# Binder variants against a Nostoc DUF4241 protein

The target is a DUF4241 domain-containing protein from Nostoc.

Target sequence: MDYLKFVQAFQNQQVATSEPNEIIFNTYNIGELVLTSGRLVACDPLVNPDSEPFKVTLNPGRYPVILSVAHFQRNNDRRVVYAMLCLSQQTPVRWEMATTCNEDENLSLLAEGEIFGYGVDSGTGCFMDADAAEIINESMYSAYSTKTRAEDLTYQIECELQKNYSDTWDWANVCVDNSTHANVIAFHSGWGDGIYPTYFGYDATNNIVNVITDFNL

Starting binder sequence: LSLADLFRILRVDYDDRGYYHVAGYRAERLEVYIEDGNYILVFSNPREEATFYIAPSGRIRSVRIFRF

The two are predicted to dock like this:
Amino acid sequence: MDYLKFVQAFQNQQVATSEPNEIIFNTYNIGELVLTSGRLVACDPLVNPDSEPFKVTLNPGRYPVILSVAHFQRNNDRRVVYAMLCLSQQTPVRWEMATTCNEDENLSLLAEGEIFGYGVDSGTGCFMDADAAEIINESMYSAYSTKTRAEDLTYQIECELQKNYSDTWDWANVCVDNSTHANVIAFHSGWGDGIYPTYFGYDATNNIVNVITDFNL
Amino acid sequence: LSLADLFRILRVDYDDRGYYHVAGYRAERLEVYIEDGNYILVFSNPREEATFYIAPSGRIRSVRIFRF
């Protein structure tokens, strides 16, 4: 995780210039993620909503999701660089790769240049609580067995992405449980399909202050 | 799970030129293993190797990428 790149990406209207390839960063608050259990899932919600949550459990609560969007002046592309779950206002002093239990066991064996991440095949990443993930997976099974597309929450996520589409990126915030307000927050994954890492940001007192998916721009 | 199930879970496309497409990655080779009940799919080309760990239930346990 590059600290200078992080700071530049989250200063609104920040210009990262190397003429002629000027980049302007803008930030967007796309709503609050409801963590009902604190077990966080990051995945492609349209392809792999049944993905294992991270080993580290966060405090339940409601936390803003902020996107950093890079506007490439040369070709007028707009791409999500980072998706950030803000657990506090403290500035992180370091990042650690977020891992599932399986990944945590193997982290010390990683080669230089080797990462854990999640696969994207729909050009879409997300944050959601594991409780929300379970509900989405249950809706997929129900929709398959009843052949009823309208009950499939992944279809609702797609519809919301289409509503919020802006050239060349999108986002969605979909409530999946009215009683708990559990939701999924989805966003375009940088250049689209790929395998992307997520990091926990720690403050000087070793508290987790944010969670960031890096779309490797 | 069958190989077809695993390809559906990962949304793998196998083209008529013999390439595997998964997560925007084009691979020339696939190796499949079973270890401690997990399915391990290793997609590789000369530049990169992507490994998928899938539980017997079909849950994605981890994804790893290595660049040579």
């Amino acid at each position: 995780m590059d600290y200078l790149k992080f700071v530049q990406a989250f200063q609104n209207q920040q210009v990262a210039t190397s003429e002629p390839n000027e980049i302007i960063f803008n930030t967007y608050n796309i709503g609050e993620l409801v963590l009902t259990s604190g077990r966080l899932v990051a995945c492609d919600p349209l392809v792999n909503p049944d993905s294992e949550p991270f080993k580290v459990t966060l405090n339940p609560g409601r936390y803003p999701v902020i996107l950093s969007v890079a506007h490439f002046q040369r070709n007028n592309d707009r791409r999500v660089v980072y998706a950030m779950l803000c657990l506090s206002q403290q500035t992180p002093v370091r990042w650690e790769m977020a891992t599932t239990c399986n990944e945590d066991e193997n982290l010390s064996l990683l080669a230089e240049g080797e990462i854990f991440g999640y696969g994207v095949d729909s050009g879409t990443g997300c944050f959601m609580d594991a409780d929300a993930a379970e509900i989405i997976n249950e809706s997929m099974y129900s929709a398959y067995s009843t052949k009823t597309r309208a009950e499939d929450l992944t279809y609702q996520i797609e519809c919301e992405l289409q509503k919020n589409y802006s050239d060349t990126w999108d986002w969605a915030n979909v409530c999946v449980d009215n009683s708990t307000h559990a939701n999924v927050i989805a966003f375009h994954s940088g250049w689209g399909d790929g395998i992307y890492p997520t990091y926990f940001g720690y403050d000087a007192t070793n508290n987790i202050v944010n969670v960031i998916t890096d779309f490797n721009l | 799970l069958s190989l077809a199930d695993l390809f559906r879970i990962l949304r793998v496309d196998y083209d008529d030129r013999g390439y595997y497409h998964v997560a925007g990655y084009r691979a020339e080779r696939l190796e499949v293993y079973i270890e401690d009940g997990n399915y391990i799919l290793v997609f590789s080309n000369p530049r990169e190797e992507a490994t998928f760990y899938i539980a017997p239930s079909g849950r994605i346990r981890s994804v790893r990428i290595f660049r040579f």

All structures here are computed, and each verdict on binding comes from a predicted score for the interface, not a measurement.

## The loop at binder position 24 and strand 5

The first candidate makes the swap p.Gly24His and scores far below the starting minibinder, which remains the template, the best design so far. Binder Gly24 sits in a loop, grazing target Val120, Asp121, Asp193 and Gly194. With histidine, no reliable complex is predicted. The site may lack room for a side chain, or the loop may need backbone angles that suit glycine.

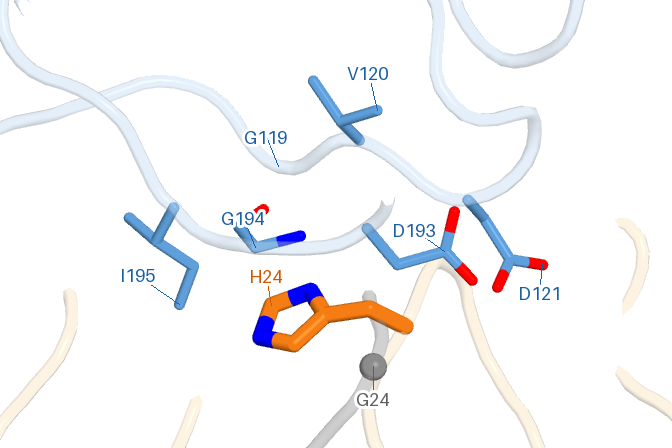
The p.Gly24His site near target Val120, Asp121, Asp193 and Gly194, with the old residue in gray, the new side chain in orange and target residues in blue. Here and below, any dashes link polar atoms that lie close in one sampled model; only those that persist from model to model count as bonds in the text.

Next comes p.Tyr53Ala, which is expected to enhance affinity and joins the template. Both side chains only brush target Asn102 from strand 5, while binder Arg61 gains packing against target Glu52. Removing the ring may let nearby residues settle, though position 53's own contacts explain little.

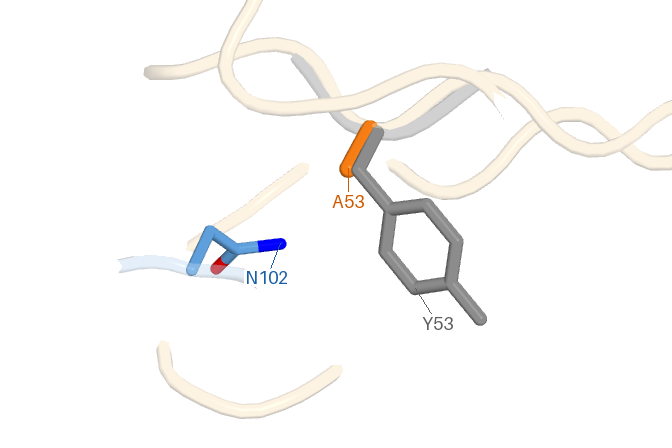
The p.Tyr53Ala swap beside target Asn102.

Pairing p.Gly24Arg with p.Arg61Asp gives a candidate that scores far below the template and is dropped. Binder Arg61, on strand 6, forms a salt bridge with target Glu52 and packs against Asn102; the variant cannot be placed with confidence. Aspartate could repel Glu52, but position 24 has already rejected a large side chain, so either swap could be responsible.

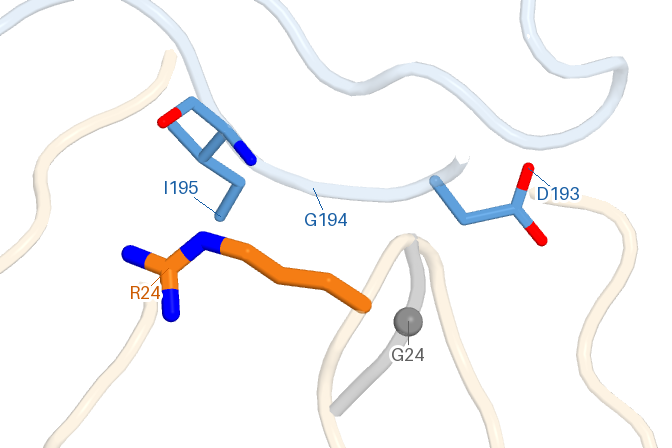
The p.Gly24Arg swap, overlaid on the template's pose, with target Asp193, Gly194 and Ile195.

## Strand 6 and the target-facing loops

The swap p.Ser62Glu is expected to reduce affinity sharply, so serine stays. On strand 6, binder Ser62 hydrogen-bonds to target Asn102 and rests against Glu103. Glutamate leaves the binding geometry uncertain, plausibly because it brings extra length and negative charge beside an acidic residue.

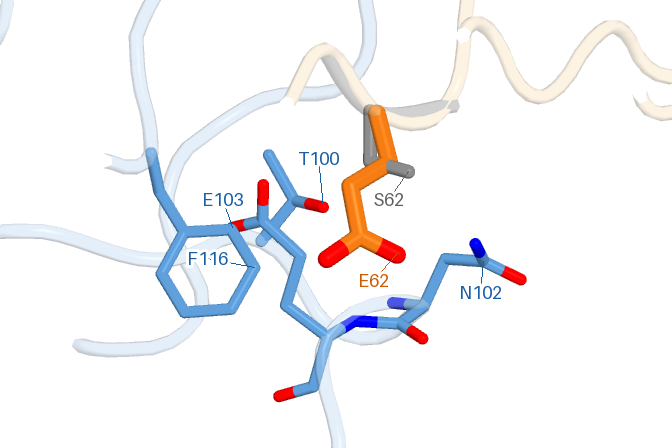
The p.Ser62Glu swap, overlaid on the template's pose, with target Thr100, Asn102, Glu103 and Phe116.

With p.Ile65Leu, the candidate scores above the template and replaces it. Either residue at this strand 6 position pairs its backbone with target Ile115 and packs against Ile115 and Ile195. Moving the side-chain branch outward may fit this hydrophobic patch better, but the unchanged contacts cannot confirm that.

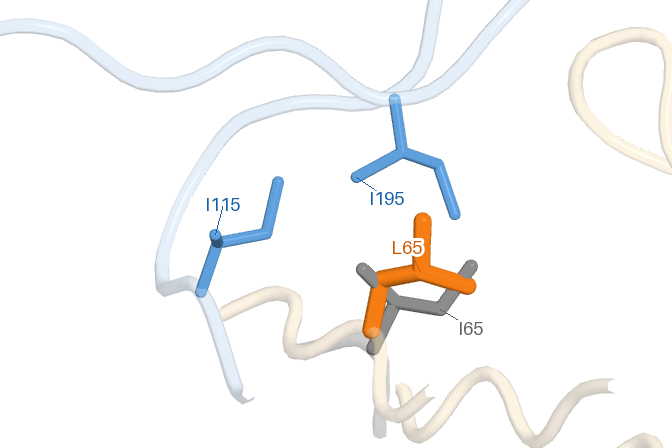
The p.Ile65Leu swap with target Ile115 and Ile195.

The candidate carrying p.Arg11Asn scores far below the template and is set aside. From its loop, binder Arg11 hydrogen-bonds to the backbone of target Leu46 and lies against Val47. No dependable arrangement emerges with asparagine, which is probably too short to do the same work and also lacks arginine's charge.

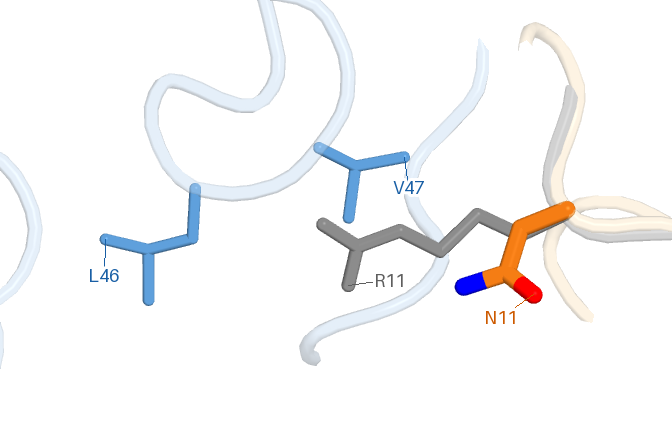
The p.Arg11Asn swap, overlaid on the template's pose, with target Leu46 and Val47.

Together, p.Ala23Gly and p.Ile60Ser are expected to reduce affinity greatly, and neither is kept. The binder's loop residue Ala23 packs against target Gly119 and Ile195, and its backbone hydrogen-bonds to Asp121 and Gly194. Binder Ile60, on strand 6, contacts target Asn48 and Ser51 and pairs its backbone with Asp50 and Glu52. The variant has no trustworthy placement. Both swaps remove nonpolar surface, and glycine may loosen the loop, but their effects cannot be separated.

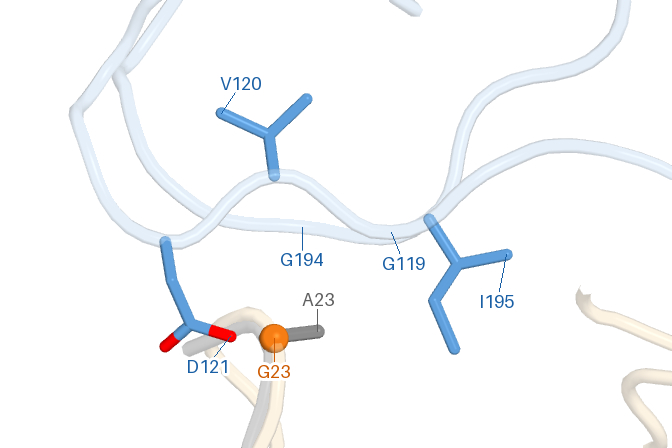
The p.Ala23Gly swap, overlaid on the template's pose, with target Gly119, Asp121, Gly194 and Ile195.

Another pair, p.Leu10Ile and p.Val63Ile, scores below the template and is left behind. Position 10, in helix 1, touches the target only lightly either way. On strand 6, Ile63 keeps valine's backbone pairing with target Gly117 and its packing against Tyr118 and Ile195. Binder Arg11 loses its hydrogen bond to target Leu46, although binder Arg11 and Ser62 gain packing against target Asp121 and Asn102, respectively. The lost bond may matter, but neither swap can be singled out.

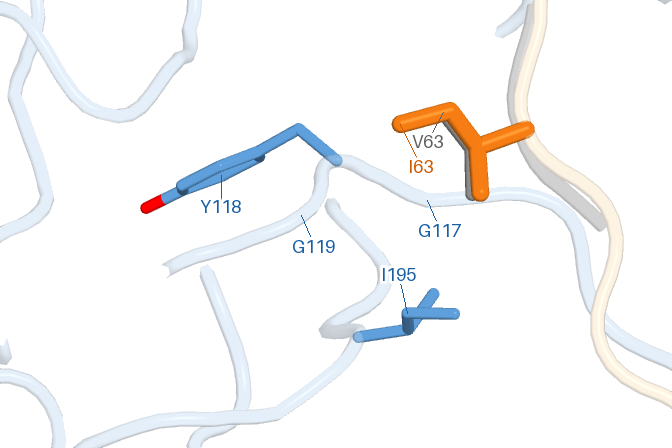
The p.Val63Ile swap with target Gly117, Tyr118, Gly119 and Ile195.

## The ends of strand 6, and strand 1

The swap p.Phe66Lys is expected to enhance affinity and is carried forward. Binder Phe66 lies against target Ala111 and Glu114, whereas lysine keeps only Glu114. Meanwhile, the backbone of binder Val63 gains a hydrogen bond to target Glu103. A positive side chain probably suits this acidic neighborhood better than a ring, although no salt bridge from Lys66 is modelled.

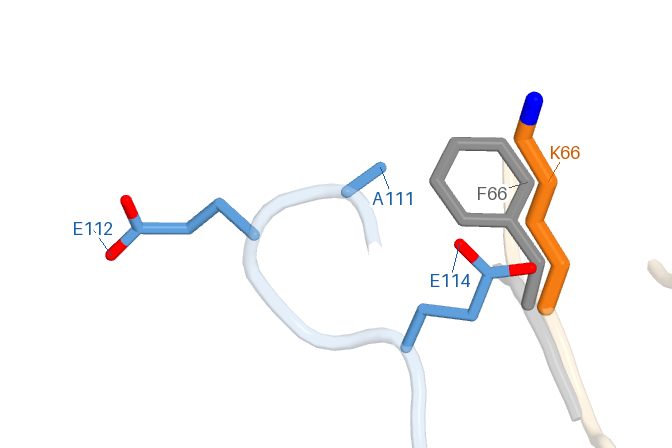
The p.Phe66Lys swap with target Ala111, Glu112 and Glu114.

Combining p.Arg59Asn and p.Lys66Arg yields a candidate that scores below the template, which stands. Binder Arg59 forms a salt bridge with target Asp50 and packs along Asp50, Ser51 and Glu52; asparagine retains only the packing against Asp50. At position 66, arginine meets target Glu114 as lysine does. The losses at 59 are the likelier cause, though neither swap is tested alone.

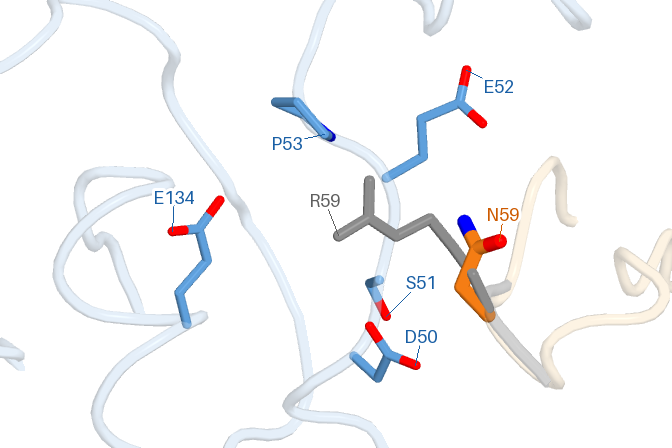
The p.Arg59Asn swap with target Asp50, Ser51, Glu52 and Pro53.

With p.Asp13Arg, the candidate scores about level with the template, and aspartate is retained. Neither side chain makes a lasting contact with the target from strand 1. Added positive charge seems to offer little without a partner in reach.

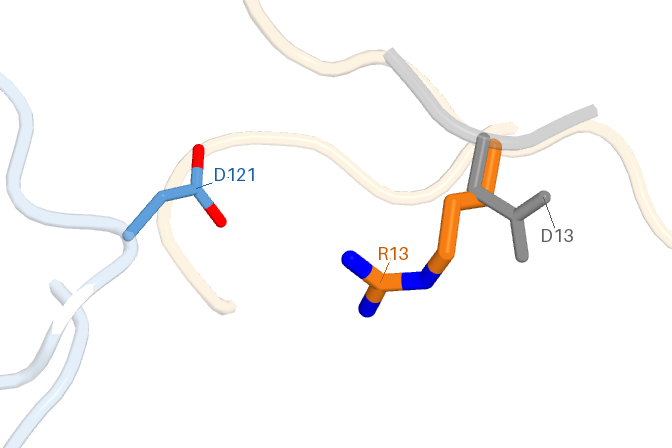
The p.Asp13Arg swap with target Asp121.

The swap p.Leu65Phe is expected to leave affinity about unchanged, so leucine stays. Phenylalanine preserves the backbone pairing with target Ile115 and the packing against Ile195, but no longer packs against Ile115. Binder Glu49 also comes near the like-charged target Glu114. The position apparently tolerates more than one hydrophobic shape.

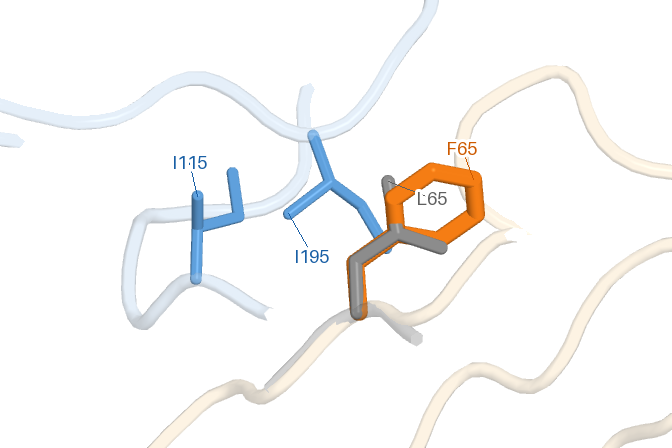
The p.Leu65Phe swap with target Ile115 and Ile195.

## The binder residues flanking Gly24

A candidate with p.Ala23Ser and p.Tyr25Ile scores above the template, and both swaps are adopted. Binder Ser23 keeps alanine's contacts and adds a side-chain hydrogen bond to target Asp121. On strand 3, binder Tyr25 packs against target Gly194 and Ile195, while isoleucine only skims Ile195. A small hydroxyl donating to a carboxylate is an appealing explanation, but the gain belongs to the pair.

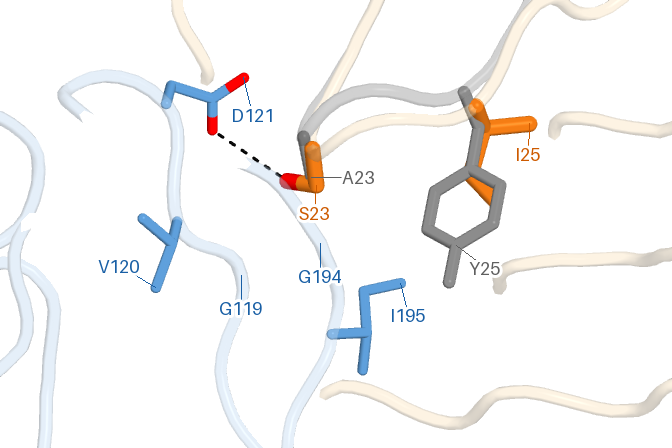
The p.Ala23Ser and p.Tyr25Ile swaps with target Gly119, Asp121, Gly194 and Ile195.

## Along strand 6

The p.Ile60Thr candidate scores on a par with the template and is not taken up. Threonine maintains the backbone pairing with target Asp50 and Glu52 but gives up packing against Asn48 and Ser51. Binder Ile9 also loses its backbone hydrogen bond to target Asn48. This suggests that position 60 contributes largely through its backbone, which threonine, another good strand former, can support.

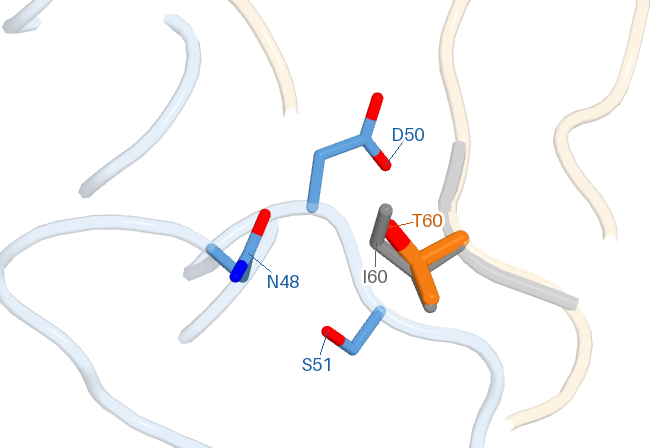
The p.Ile60Thr swap with target Asn48, Asp50 and Ser51.

Introducing p.Val63Lys is expected to reduce affinity steeply, and valine remains. Lysine keeps the backbone hydrogen bonds to target Glu103 and Gly117 and the packing against Tyr118, but loses Ile195. Binder Arg59 also slips off target Ser51. Intact backbone bonds apparently cannot offset placing a long, charged side chain in a hydrophobic site.

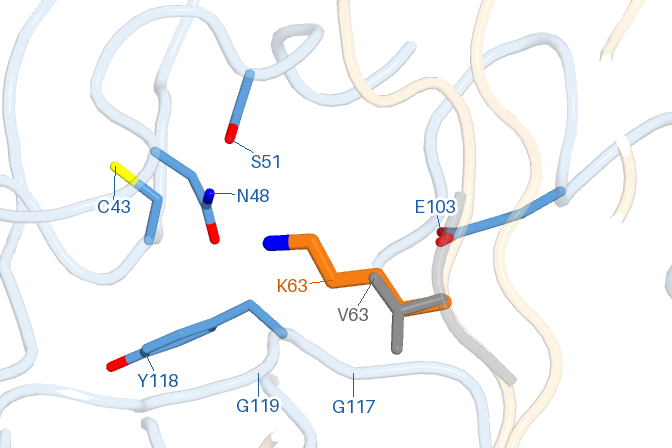
The p.Val63Lys swap with target Ser51, Glu103, Gly117 and Tyr118.

A candidate bearing p.Lys66Asn scores far below the template and is discarded. Binder Lys66 rests against target Glu114; with asparagine, the prediction settles on no convincing complex. Lost charge alone is an unlikely explanation, since neutral phenylalanine supports an interface in earlier templates. Reach, or asparagine's weak preference for strands, may also matter.

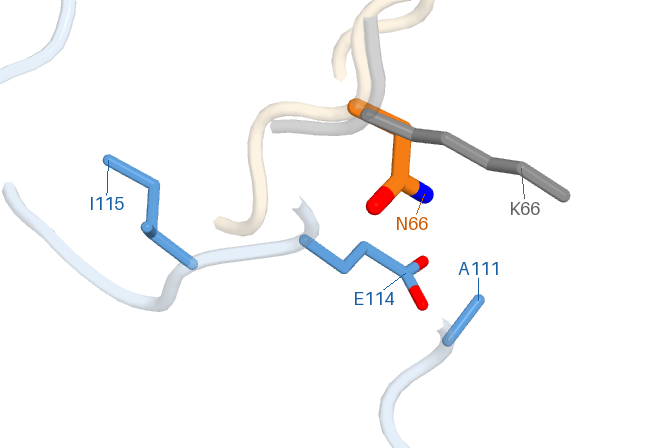
The p.Lys66Asn swap, overlaid on the template's pose, with target Ala111, Glu114 and Ile115.

For p.Arg64Lys, predicted affinity is about the same, and the template keeps arginine. Both residues pack against target Leu110, Glu114 and Phe116 and form a salt bridge with Glu114, so either long, positive side chain seems adequate. Binder Arg59 loses its packing against target Ser51 at no evident cost.

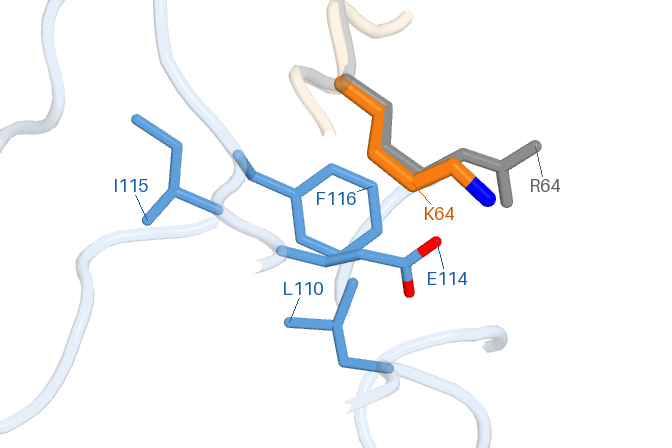
The p.Arg64Lys swap with target Leu110, Glu114 and Phe116.

## The interface as a whole

The best design carries p.Ala23Ser, p.Tyr25Ile, p.Tyr53Ala, p.Ile65Leu and p.Phe66Lys. It scores far above the starting binder, and its interface is predicted with confidence.

Final binder sequence: LSLADLFRILRVDYDDRGYYHVSGIRAERLEVYIEDGNYILVFSNPREEATFAIAPSGRIRSVRLKRF

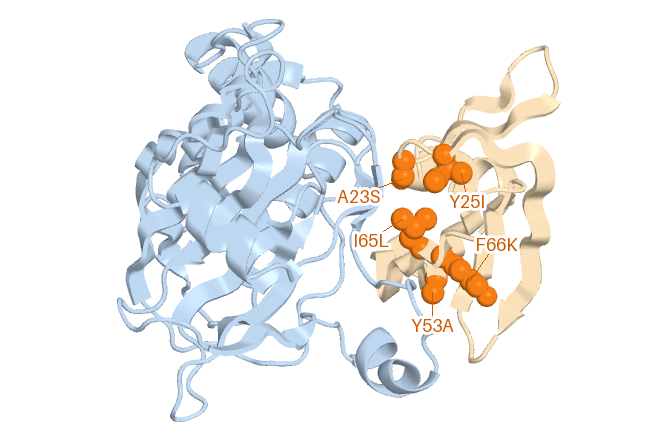
The whole final complex, with the target in pale blue, the binder in pale orange and side chains that differ from the start as orange spheres.

The predictions favor a binder whose strand 6 hydrogen-bonds to the target's backbone through positions 60, 63 and 65. Isoleucine or threonine serves at 60, compact, nonpolar valine suits 63, and leucine or phenylalanine suits 65. Around these, long positive side chains meet the target's acidic residues: binder Arg59 at Asp50, Arg61 at Glu52, and Lys66 and either arginine or lysine at 64 beside Glu114. A small serine fits position 62.

Elsewhere on the binder, the predictions favor Arg11, Gly24 and Ala53, along with Ser23 and Ile25 as a pair. They argue against bulk at 24, glutamate at 62, lysine at 63 and asparagine at 11 or 66. Removing the positive charge at 59 or 61 also looks unfavorable, though that evidence comes only from paired swaps.